# Fitting a nanobody to a phage tail assembly chaperone

How can a binder grip a surface where oily and charged groups lie side by side? The site on this Pseudomonas phage tail assembly chaperone is mostly helical, and it mixes hydrophobic side chains with arginine, lysine, glutamine and glutamate. Covering nonpolar surface is generally favorable, but burying a polar group without a partner has a cost.

Target sequence: MAKFTIAQDPTFTKKVKIPRIGRDPVEVGFTFKYRTQSEVADLISKWGKRRQEVAEKVGEPELVETVRARLDLEGSELLEIVEAWEFDDELCHASAVALCESVQGLFARISADYFDALKAERLGN

The binder is a 121-residue nanobody with this starting sequence: QVQLQESGGGLVQAGGSLRLSCTYSGQSLNVPYAGWFRQAPGKERETVATIVLAIGSTQYADAVKGRFTISRDNAKDTVYLEMNSLKPEDTAVYYCASFYNPDDPDKYANWGQGTQVTVSS

Predicted starting complex, target first:
Amino acid sequence: MAKFTIAQDPTFTKKVKIPRIGRDPVEVGFTFKYRTQSEVADLISKWGKRRQEVAEKVGEPELVETVRARLDLEGSELLEIVEAWEFDDELCHASAVALCESVQGLFARISADYFDALKAERLGN
Amino acid sequence: QVQLQESGGGLVQAGGSLRLSCTYSGQSLNVPYAGWFRQAPGKERETVATIVLAIGSTQYADAVKGRFTISRDNAKDTVYLEMNSLKPEDTAVYYCASFYNPDDPDKYANWGQGTQVTVSS
Repeated sequence: MAKFTIAQDPTFTKKVKIPRIGRDPVEVGFTFKYRTQSEVADLISKWGKRRQEVAEKVGEPELVETVRARLDLEGSELLEIVEAWEFDDELCHASAVALCESVQGLFARISADYFDALKAERLGN
Repeated sequence: QVQLQESGGGLVQAGGSLRLSCTYSGQSLNVPYAGWFRQAPGKERETVATIVLAIGSTQYADAVKGRFTISRDNAKDTVYLEMNSLKPEDTAVYYCASFYNPDDPDKYANWGQGTQVTVSS
């Protein structure tokens, strides 16, 4: 067995606090995909370009169409960082969209938790 | 649409300091980048500093490195530019922006109205 290797494990787990209407939040386990700094930069650039493309195509958006486009994209982006989760629902695009829709701002919180977890001070803990 | 509001500009003597603030609001897709740009009279608008909002990574124009600091407070939806050791050549209208692609920041960017910074000798 090697003492230490440079390569990190391909995934890591983290509990994510999920708000619930009228009830205490629950902590749900997520298995996230590990990414190097270069891979994070590529991901953020990719997300920016995709979001720009959606903004270009919406034109004169009605509110509902804007919300649907955002949630569809968030679901796709969630699948790019999550490999498994402890929800009973199977992890797929439809369930990822449903999760993002269920709590306003939840994708932003999950993605912030993900990028924070990749920082050196979190990994060393 | 994301709405941006700058504040903190003004008149300052050379060697002085200013802190600009930019607050976002609105209903748009989550934009990954924010930045400060400036335009002096008769010149094209130029990038001053940019930040990747999710991870805090920054870039600076050579002319401002070591003197200016961009930062963000995501809880307040605010981006800052701390400007130190100001020079008369820093005189310009400063704009904040949020944008999707740093290679083409003008496309579908959200811009503030601008705030004047004037540095006297």

Every structure and binding effect described here is computed rather than measured. Numbering runs sequentially along each chain, without an antibody scheme, and CDR1 to CDR3 are the nanobody's binding loops. Each design makes one or more swaps in the working design, the best nanobody so far, and is compared with it.

## 1. What does Tyr108Asp do in CDR3?

The swap is predicted to be strongly deleterious and is dropped. The binder's Tyr108 rests against the target's Gln52 and Glu56, whereas the aspartate version cannot be placed on the target with confidence. Aspartate probably covers too little surface, and it would bring a negative charge close to that of Glu56.

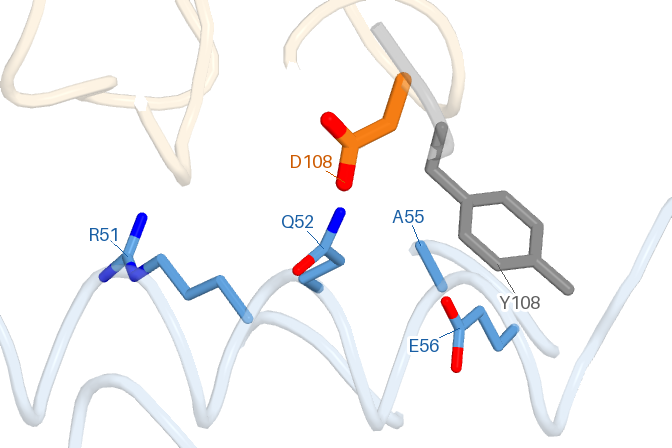
Tyr108Asp beside Arg51, Gln52, Ala55 and Glu56, with the old side chain in gray, the new one in orange and target residues in blue. Throughout, dashed lines are the polar contacts of just the one model drawn; some don't hold up in repeat predictions, and the text doesn't count them.

## 2. How does Asn30Ser + Gly56Asp, in CDR1 and CDR2, fare?

The pair is predicted to be neutral, so the starting sequence remains the working design. Serine gives up asparagine's packing against the target's Arg51 but keeps the backbone hydrogen bond to it, which may be what matters here. Neither glycine nor aspartate at binder position 56 touches the target consistently. The binder's Ile55 also loses contact with the target's Phe115.

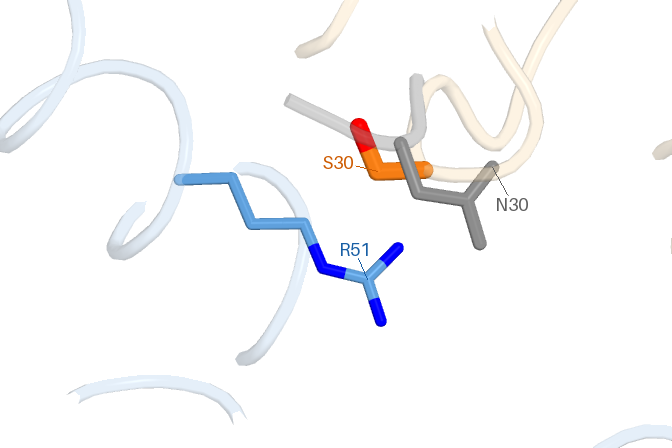
Asn30Ser with the target's Arg51.

## 3. What follows from Tyr100Ile in CDR3?

Predicted affinity falls sharply, and tyrosine stays. The binder's Tyr100 lies across the target's Gly48, Arg51, Gln52 and Ala55; with isoleucine, no reliable binding arrangement emerges. Glycine and alanine leave room on a helix for a broad, flat ring, and a shorter, branched side chain probably cannot span that space.

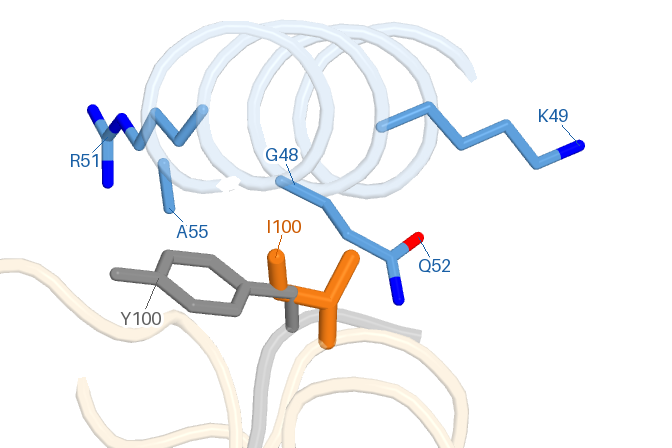
Tyr100Ile, overlaid on the earlier pose, with the target's Gly48, Lys49, Arg51, Gln52 and Ala55.

## 4. How does Asn30Ser + Tyr108Met, in CDR1 and CDR3, compare?

This is expected to be a stronger binder, and it becomes the working design. Ser30 again keeps only the backbone hydrogen bond to the target's Arg51. Met108 retains tyrosine's contacts with the target's Gln52 and Glu56 and also reaches Ala55. A flexible, uncharged chain may fit the helix more closely, although neither swap is tested alone and the credit belongs to the pair.

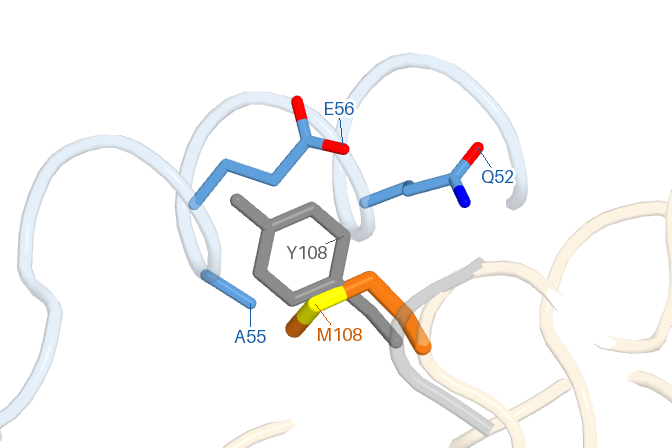
Tyr108Met with the target's Gln52, Ala55 and Glu56.

## 5. What is the effect of Tyr33Asn in CDR1?

The result is a large predicted loss, and the swap is set aside. The binder's Tyr33 only grazes the target's Ile44 and Ser45, and asparagine makes no lasting contact. Elsewhere, the binder's Tyr100 picks up the target's Ala55 while its Leu29 lets go of Arg51. These small shifts hardly explain the size of the loss; the ring may help support the binding loops.

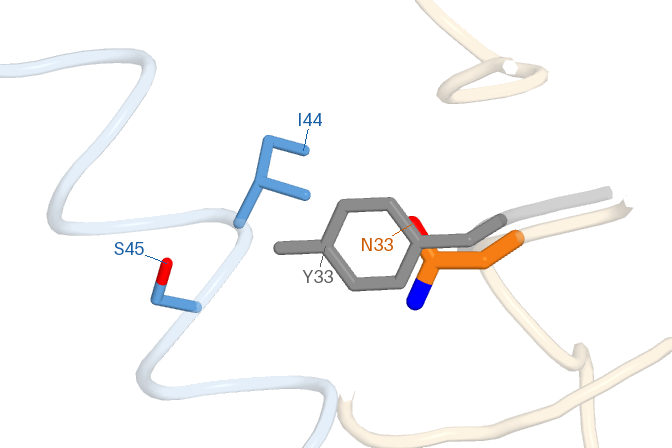
Tyr33Asn with the target's Ile44 and Ser45.

## 6. What happens with Pro32Arg + Tyr100Asn in CDR1 and CDR3?

Together they are predicted to destabilize the complex severely, and neither is kept. The binder's Pro32 sits on the target's Gly48, and its Tyr100 covers Gly48, Arg51 and Gln52. The variant has no dependable pose. Arginine could crowd the helix or repel the target's Arg51, while asparagine removes the ring, so either could be responsible.

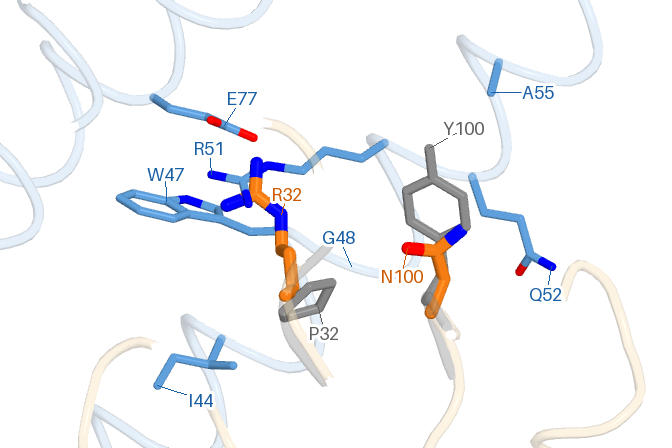
Pro32Arg + Tyr100Asn, overlaid on the earlier pose, near the target's Ile44, Trp47, Gly48, Arg51, Gln52, Ala55 and Glu77.

## 7. What does Asn101Trp change in CDR3?

The design is expected to be a much weaker binder, so asparagine remains. The binder's Asn101 just brushes the target's Lys49 and Gln52, and with tryptophan the position of the whole nanobody becomes uncertain. The bulky ring may not fit at this polar edge, or the loop may depend on asparagine for its shape.

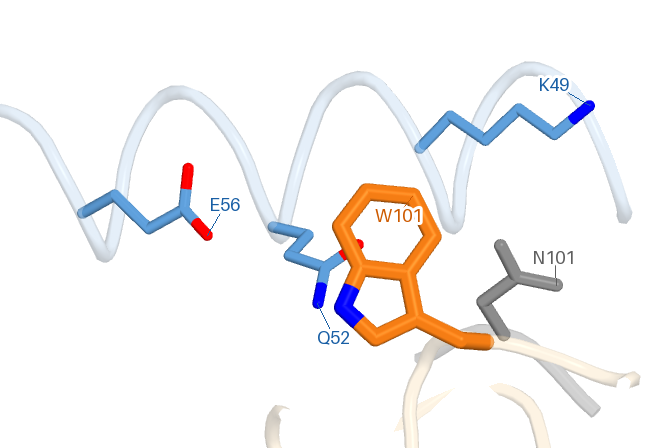
Asn101Trp, overlaid on the earlier pose, with the target's Lys49, Gln52 and Glu56.

## 8. How does Pro105Ile in CDR3 turn out?

Predicted affinity rises, and Ile105 joins the working design. Neither residue makes a consistent contact with the target, so the contacts do not explain the gain. Proline restricts the backbone, and replacing it may let the loop settle into a more suitable shape.

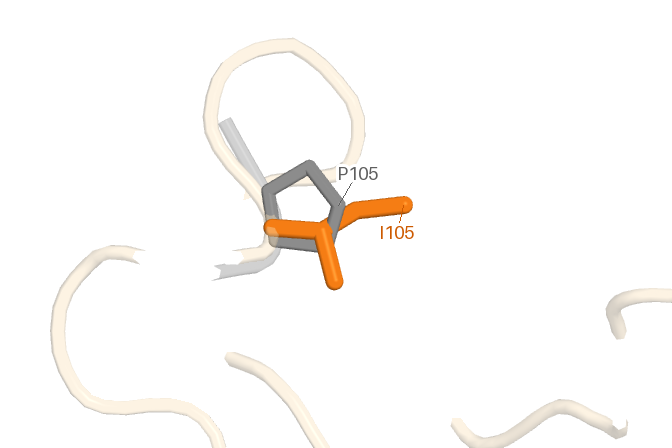
Pro105Ile, with no target residue close enough to be drawn.

## 9. What comes of Leu29His in CDR1?

The swap is predicted to be deleterious and is discarded. The binder's Leu29 nestles against the target's Arg51, Val54, Ala55 and Arg70, and histidine holds none of these contacts. The backbone hydrogen bond between the binder's Ser28 and the target's Arg70 also disappears. A polar ring seems poorly suited to a patch formed by nonpolar side chains and, presumably, the hydrocarbon stems of the arginines.

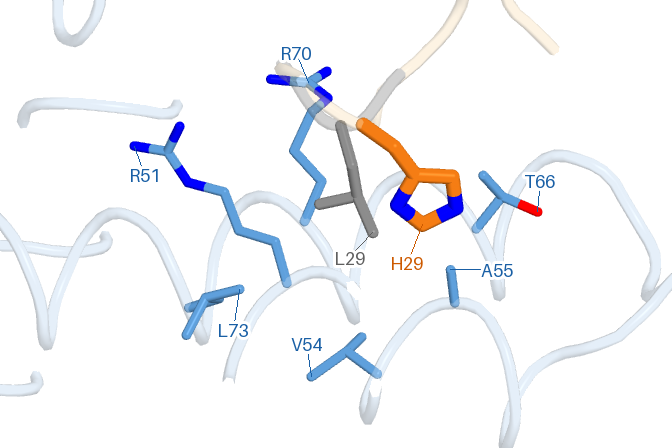
Leu29His with the target's Arg51, Val54, Ala55, Thr66, Arg70 and Leu73.

## 10. Where does Pro32Leu in CDR1 lead?

It leads to a predicted loss, and proline is retained. Leucine touches the target's Trp47 and Arg51 in place of Gly48. The binder's Leu29 gains the target's Leu73, but both Leu29 and Met108 lose Ala55, and the hydrogen bond from the binder's Ser28 to Arg70 breaks. Compact, rigid proline probably allows a close approach to the helix that a longer side chain disturbs.

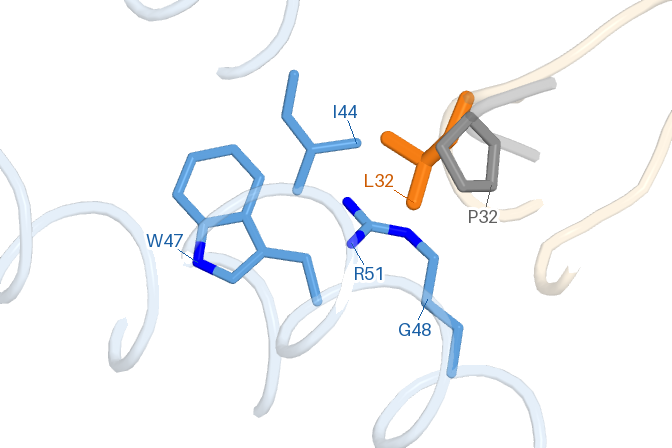
Pro32Leu with the target's Ile44, Trp47, Gly48 and Arg51.

## 11. How does Tyr33Lys in CDR1 affect the design?

Predicted affinity falls steeply, and the working design is unchanged. Tyrosine's light touch on the target's Ile44 and Ser45 gives way to a complex that cannot be modelled confidently. Lysine is long where asparagine is short, yet both fare badly, which suggests that length cannot substitute for the ring.

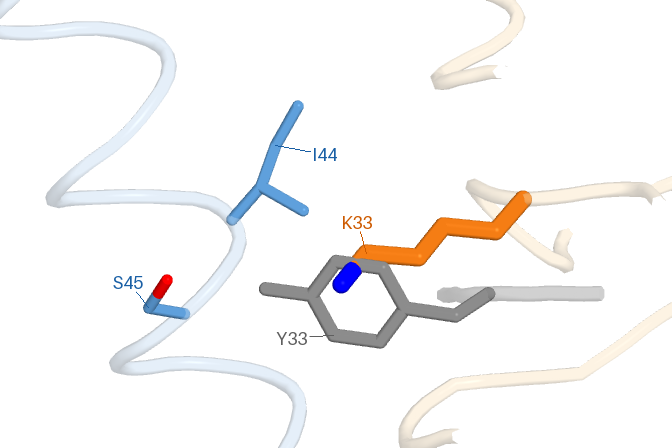
Tyr33Lys with the target's Ile44 and Ser45.

## 12. What does Asn101Glu + Lys107Ser do in CDR3?

The pair is predicted to destabilize the complex and is not adopted. In the working design, Lys107 packs against the target's Gln52, makes a backbone hydrogen bond to it and forms a salt bridge with Glu56. Serine only skims Gln52. Glu101 presses against the target's Lys49, which asparagine merely brushes, and the binder's Tyr33 gains packing on Ile44. The lost lysine interactions plausibly outweigh these additions, but the two swaps cannot be separated.

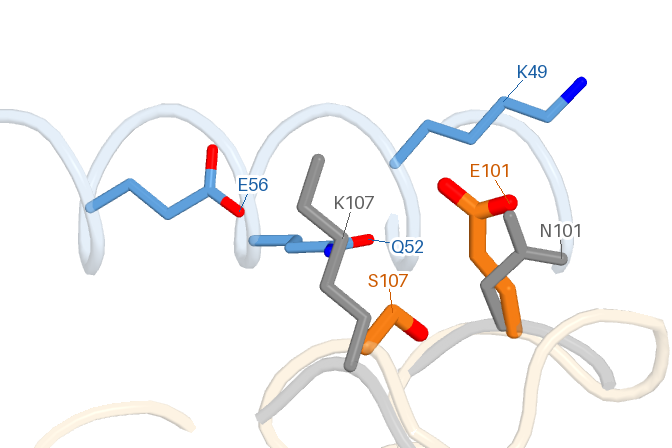
Asn101Glu + Lys107Ser with the target's Lys49, Gln52 and Glu56.

## 13. What is the outcome of Tyr33Arg in CDR1?

This is expected to be a far weaker binder, and Tyr33 stays. The faint contacts with the target's Ile44 and Ser45 are replaced by no trustworthy pose at all. Arginine has a flat end group, but it is charged and sits on a flexible chain. As with asparagine and lysine, the likely deficit is a largely nonpolar ring that supports the loops.

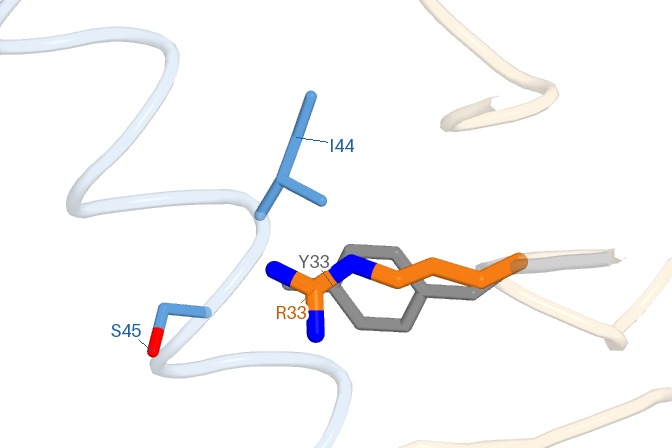
Tyr33Arg, overlaid on the earlier pose, with the target's Ile44 and Ser45.

## 14. What results from Asn101Ser in CDR3?

The change is predicted to be deleterious and is left behind. Serine still grazes the target's Gln52 but no longer reaches Lys49. Further along the loop, the binder's Lys107 loses its salt bridge to the target's Glu56, and Met108 slips off Ala55. Since both larger and smaller replacements fare worse, asparagine may be holding CDR3 in shape for these neighbors.

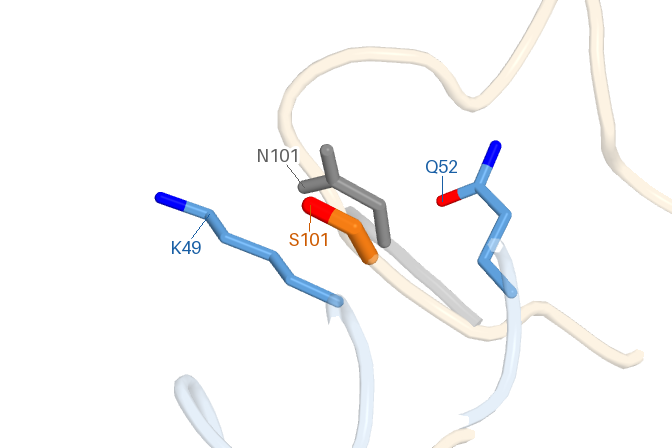
Asn101Ser with the target's Lys49 and Gln52.

## 15. How does Ser30Tyr in CDR1 fare?

Predicted affinity falls, so serine is kept. Tyrosine preserves the backbone hydrogen bond to the target's Arg51 and reaches the target's Ala108, while the binder's Ser28 loses its hydrogen bond to Arg70. Accommodating the ring may shift CDR1 at a cost that the new contact does not repay.

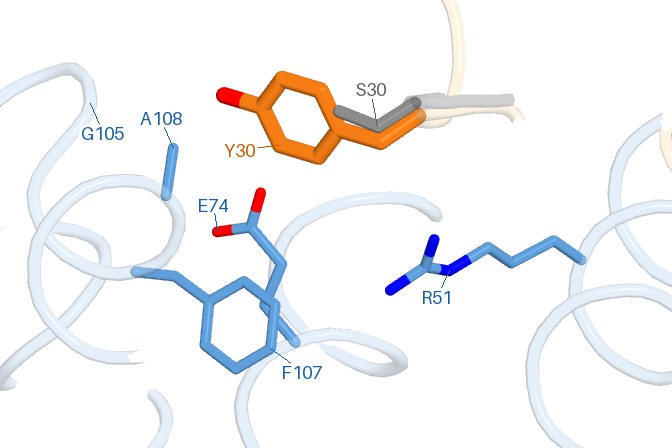
Ser30Tyr with the target's Arg51, Glu74, Gly105, Phe107 and Ala108.

## 16. What happens with Leu29Phe in CDR1?

The swap is predicted to stabilize the complex and enters the working design. Phenylalanine keeps leucine's contacts with the target's Val54, Ala55 and Arg70, gives up Arg51, and extends to Ala69 and Leu73. The binder's Tyr33 also settles against the target's Ile44. A large nonpolar ring appears to fill this patch as polar histidine does not. The hydrogen bond from the binder's Ser28 to Arg70 is lost here too, so losing it need not make a design worse.

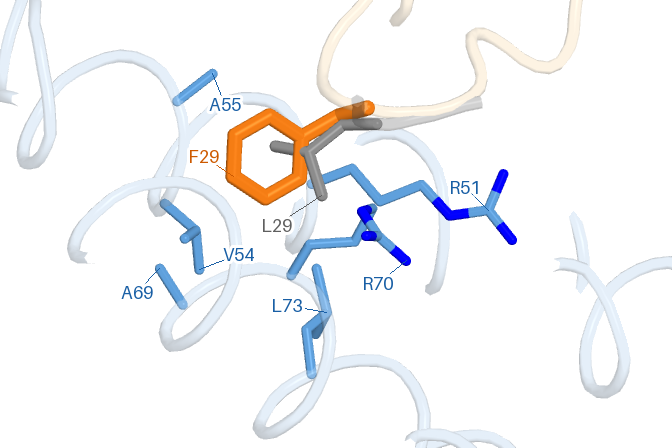
Leu29Phe with the target's Arg51, Val54, Ala55, Ala69, Arg70 and Leu73.

## 17. How does Ser28Met + Asp104Asn, in CDR1 and CDR3, compare?

The combination brings a predicted loss, and neither swap is carried forward. The binder's Ser28 only skims the target's Thr66 and Arg70, whereas methionine packs against Ala55, Pro61 and Thr66. Asp104 has no consistent target contact, and asparagine lightly touches the target's Gln52. The added contacts do not explain the decline, and either swap could be altering its loop.

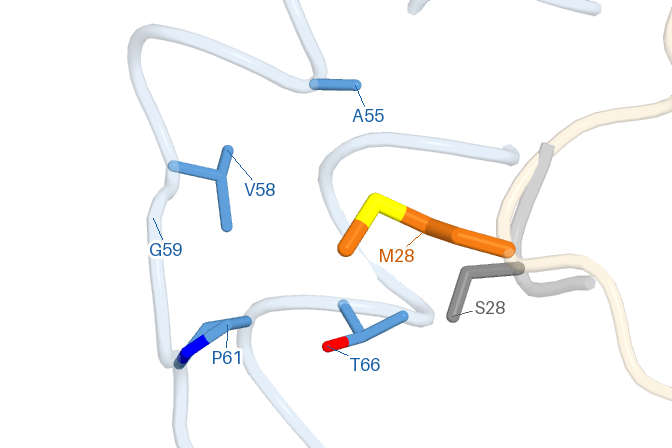
Ser28Met with the target's Ala55, Val58, Gly59, Pro61 and Thr66.

## The resulting nanobody

The best design overall is design 16, which carries Leu29Phe + Asn30Ser + Pro105Ile + Tyr108Met. It is expected to be a much stronger binder than the starting nanobody, and its interface is modelled with confidence.

Final sequence: QVQLQESGGGLVQAGGSLRLSCTYSGQSFSVPYAGWFRQAPGKERETVATIVLAIGSTQYADAVKGRFTISRDNAKDTVYLEMNSLKPEDTAVYYCASFYNPDDIDKMANWGQGTQVTVSS

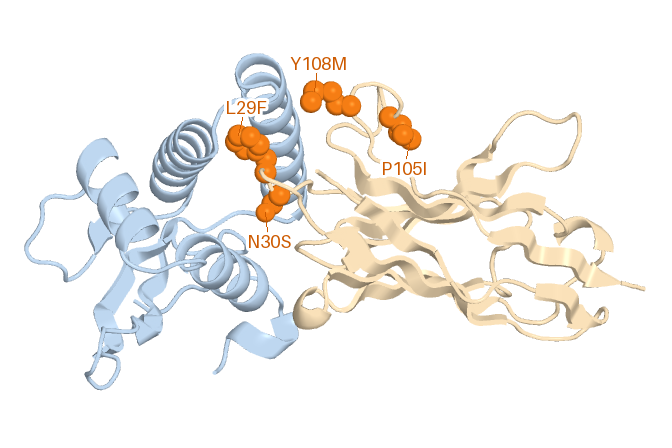
The whole final complex, with the target in pale blue, the binder in pale orange and side chains that differ from the start as orange spheres.

## What this target wants from a binder

The predictions favor a large nonpolar side chain at binder position 29, filling the patch around the target's Val54, Ala55, Ala69, Arg70 and Leu73. Beside it, they favor a small residue at 30, hydrogen-bonded through the backbone to Arg51, and compact Pro32 over Gly48.

In CDR3, they favor Tyr100 across the target's Gly48, Arg51 and Gln52, and uncharged Met108 against Ala55 and Glu56. Lys107 complements the target's Gln52 and Glu56, although it is never replaced alone. Tyr33 and Asn101 are preferred to every alternative tried despite their modest contacts, and isoleucine is preferred to proline at 105 without touching the target.

In CDR2, the binder's Val52, Ala54 and Ile55 cover the target's hydrophobic Val40, Ile44 and Phe115. These positions are never varied, nor is framework Arg72, which lies near the like charge of the target's Lys119.

The predictions argue against aspartate at 108, histidine at 29, added bulk at 30 or 32, and removing the ring at 33 or 100. Extra contacts alone are a poor guide, since several designs add them and still lose predicted affinity.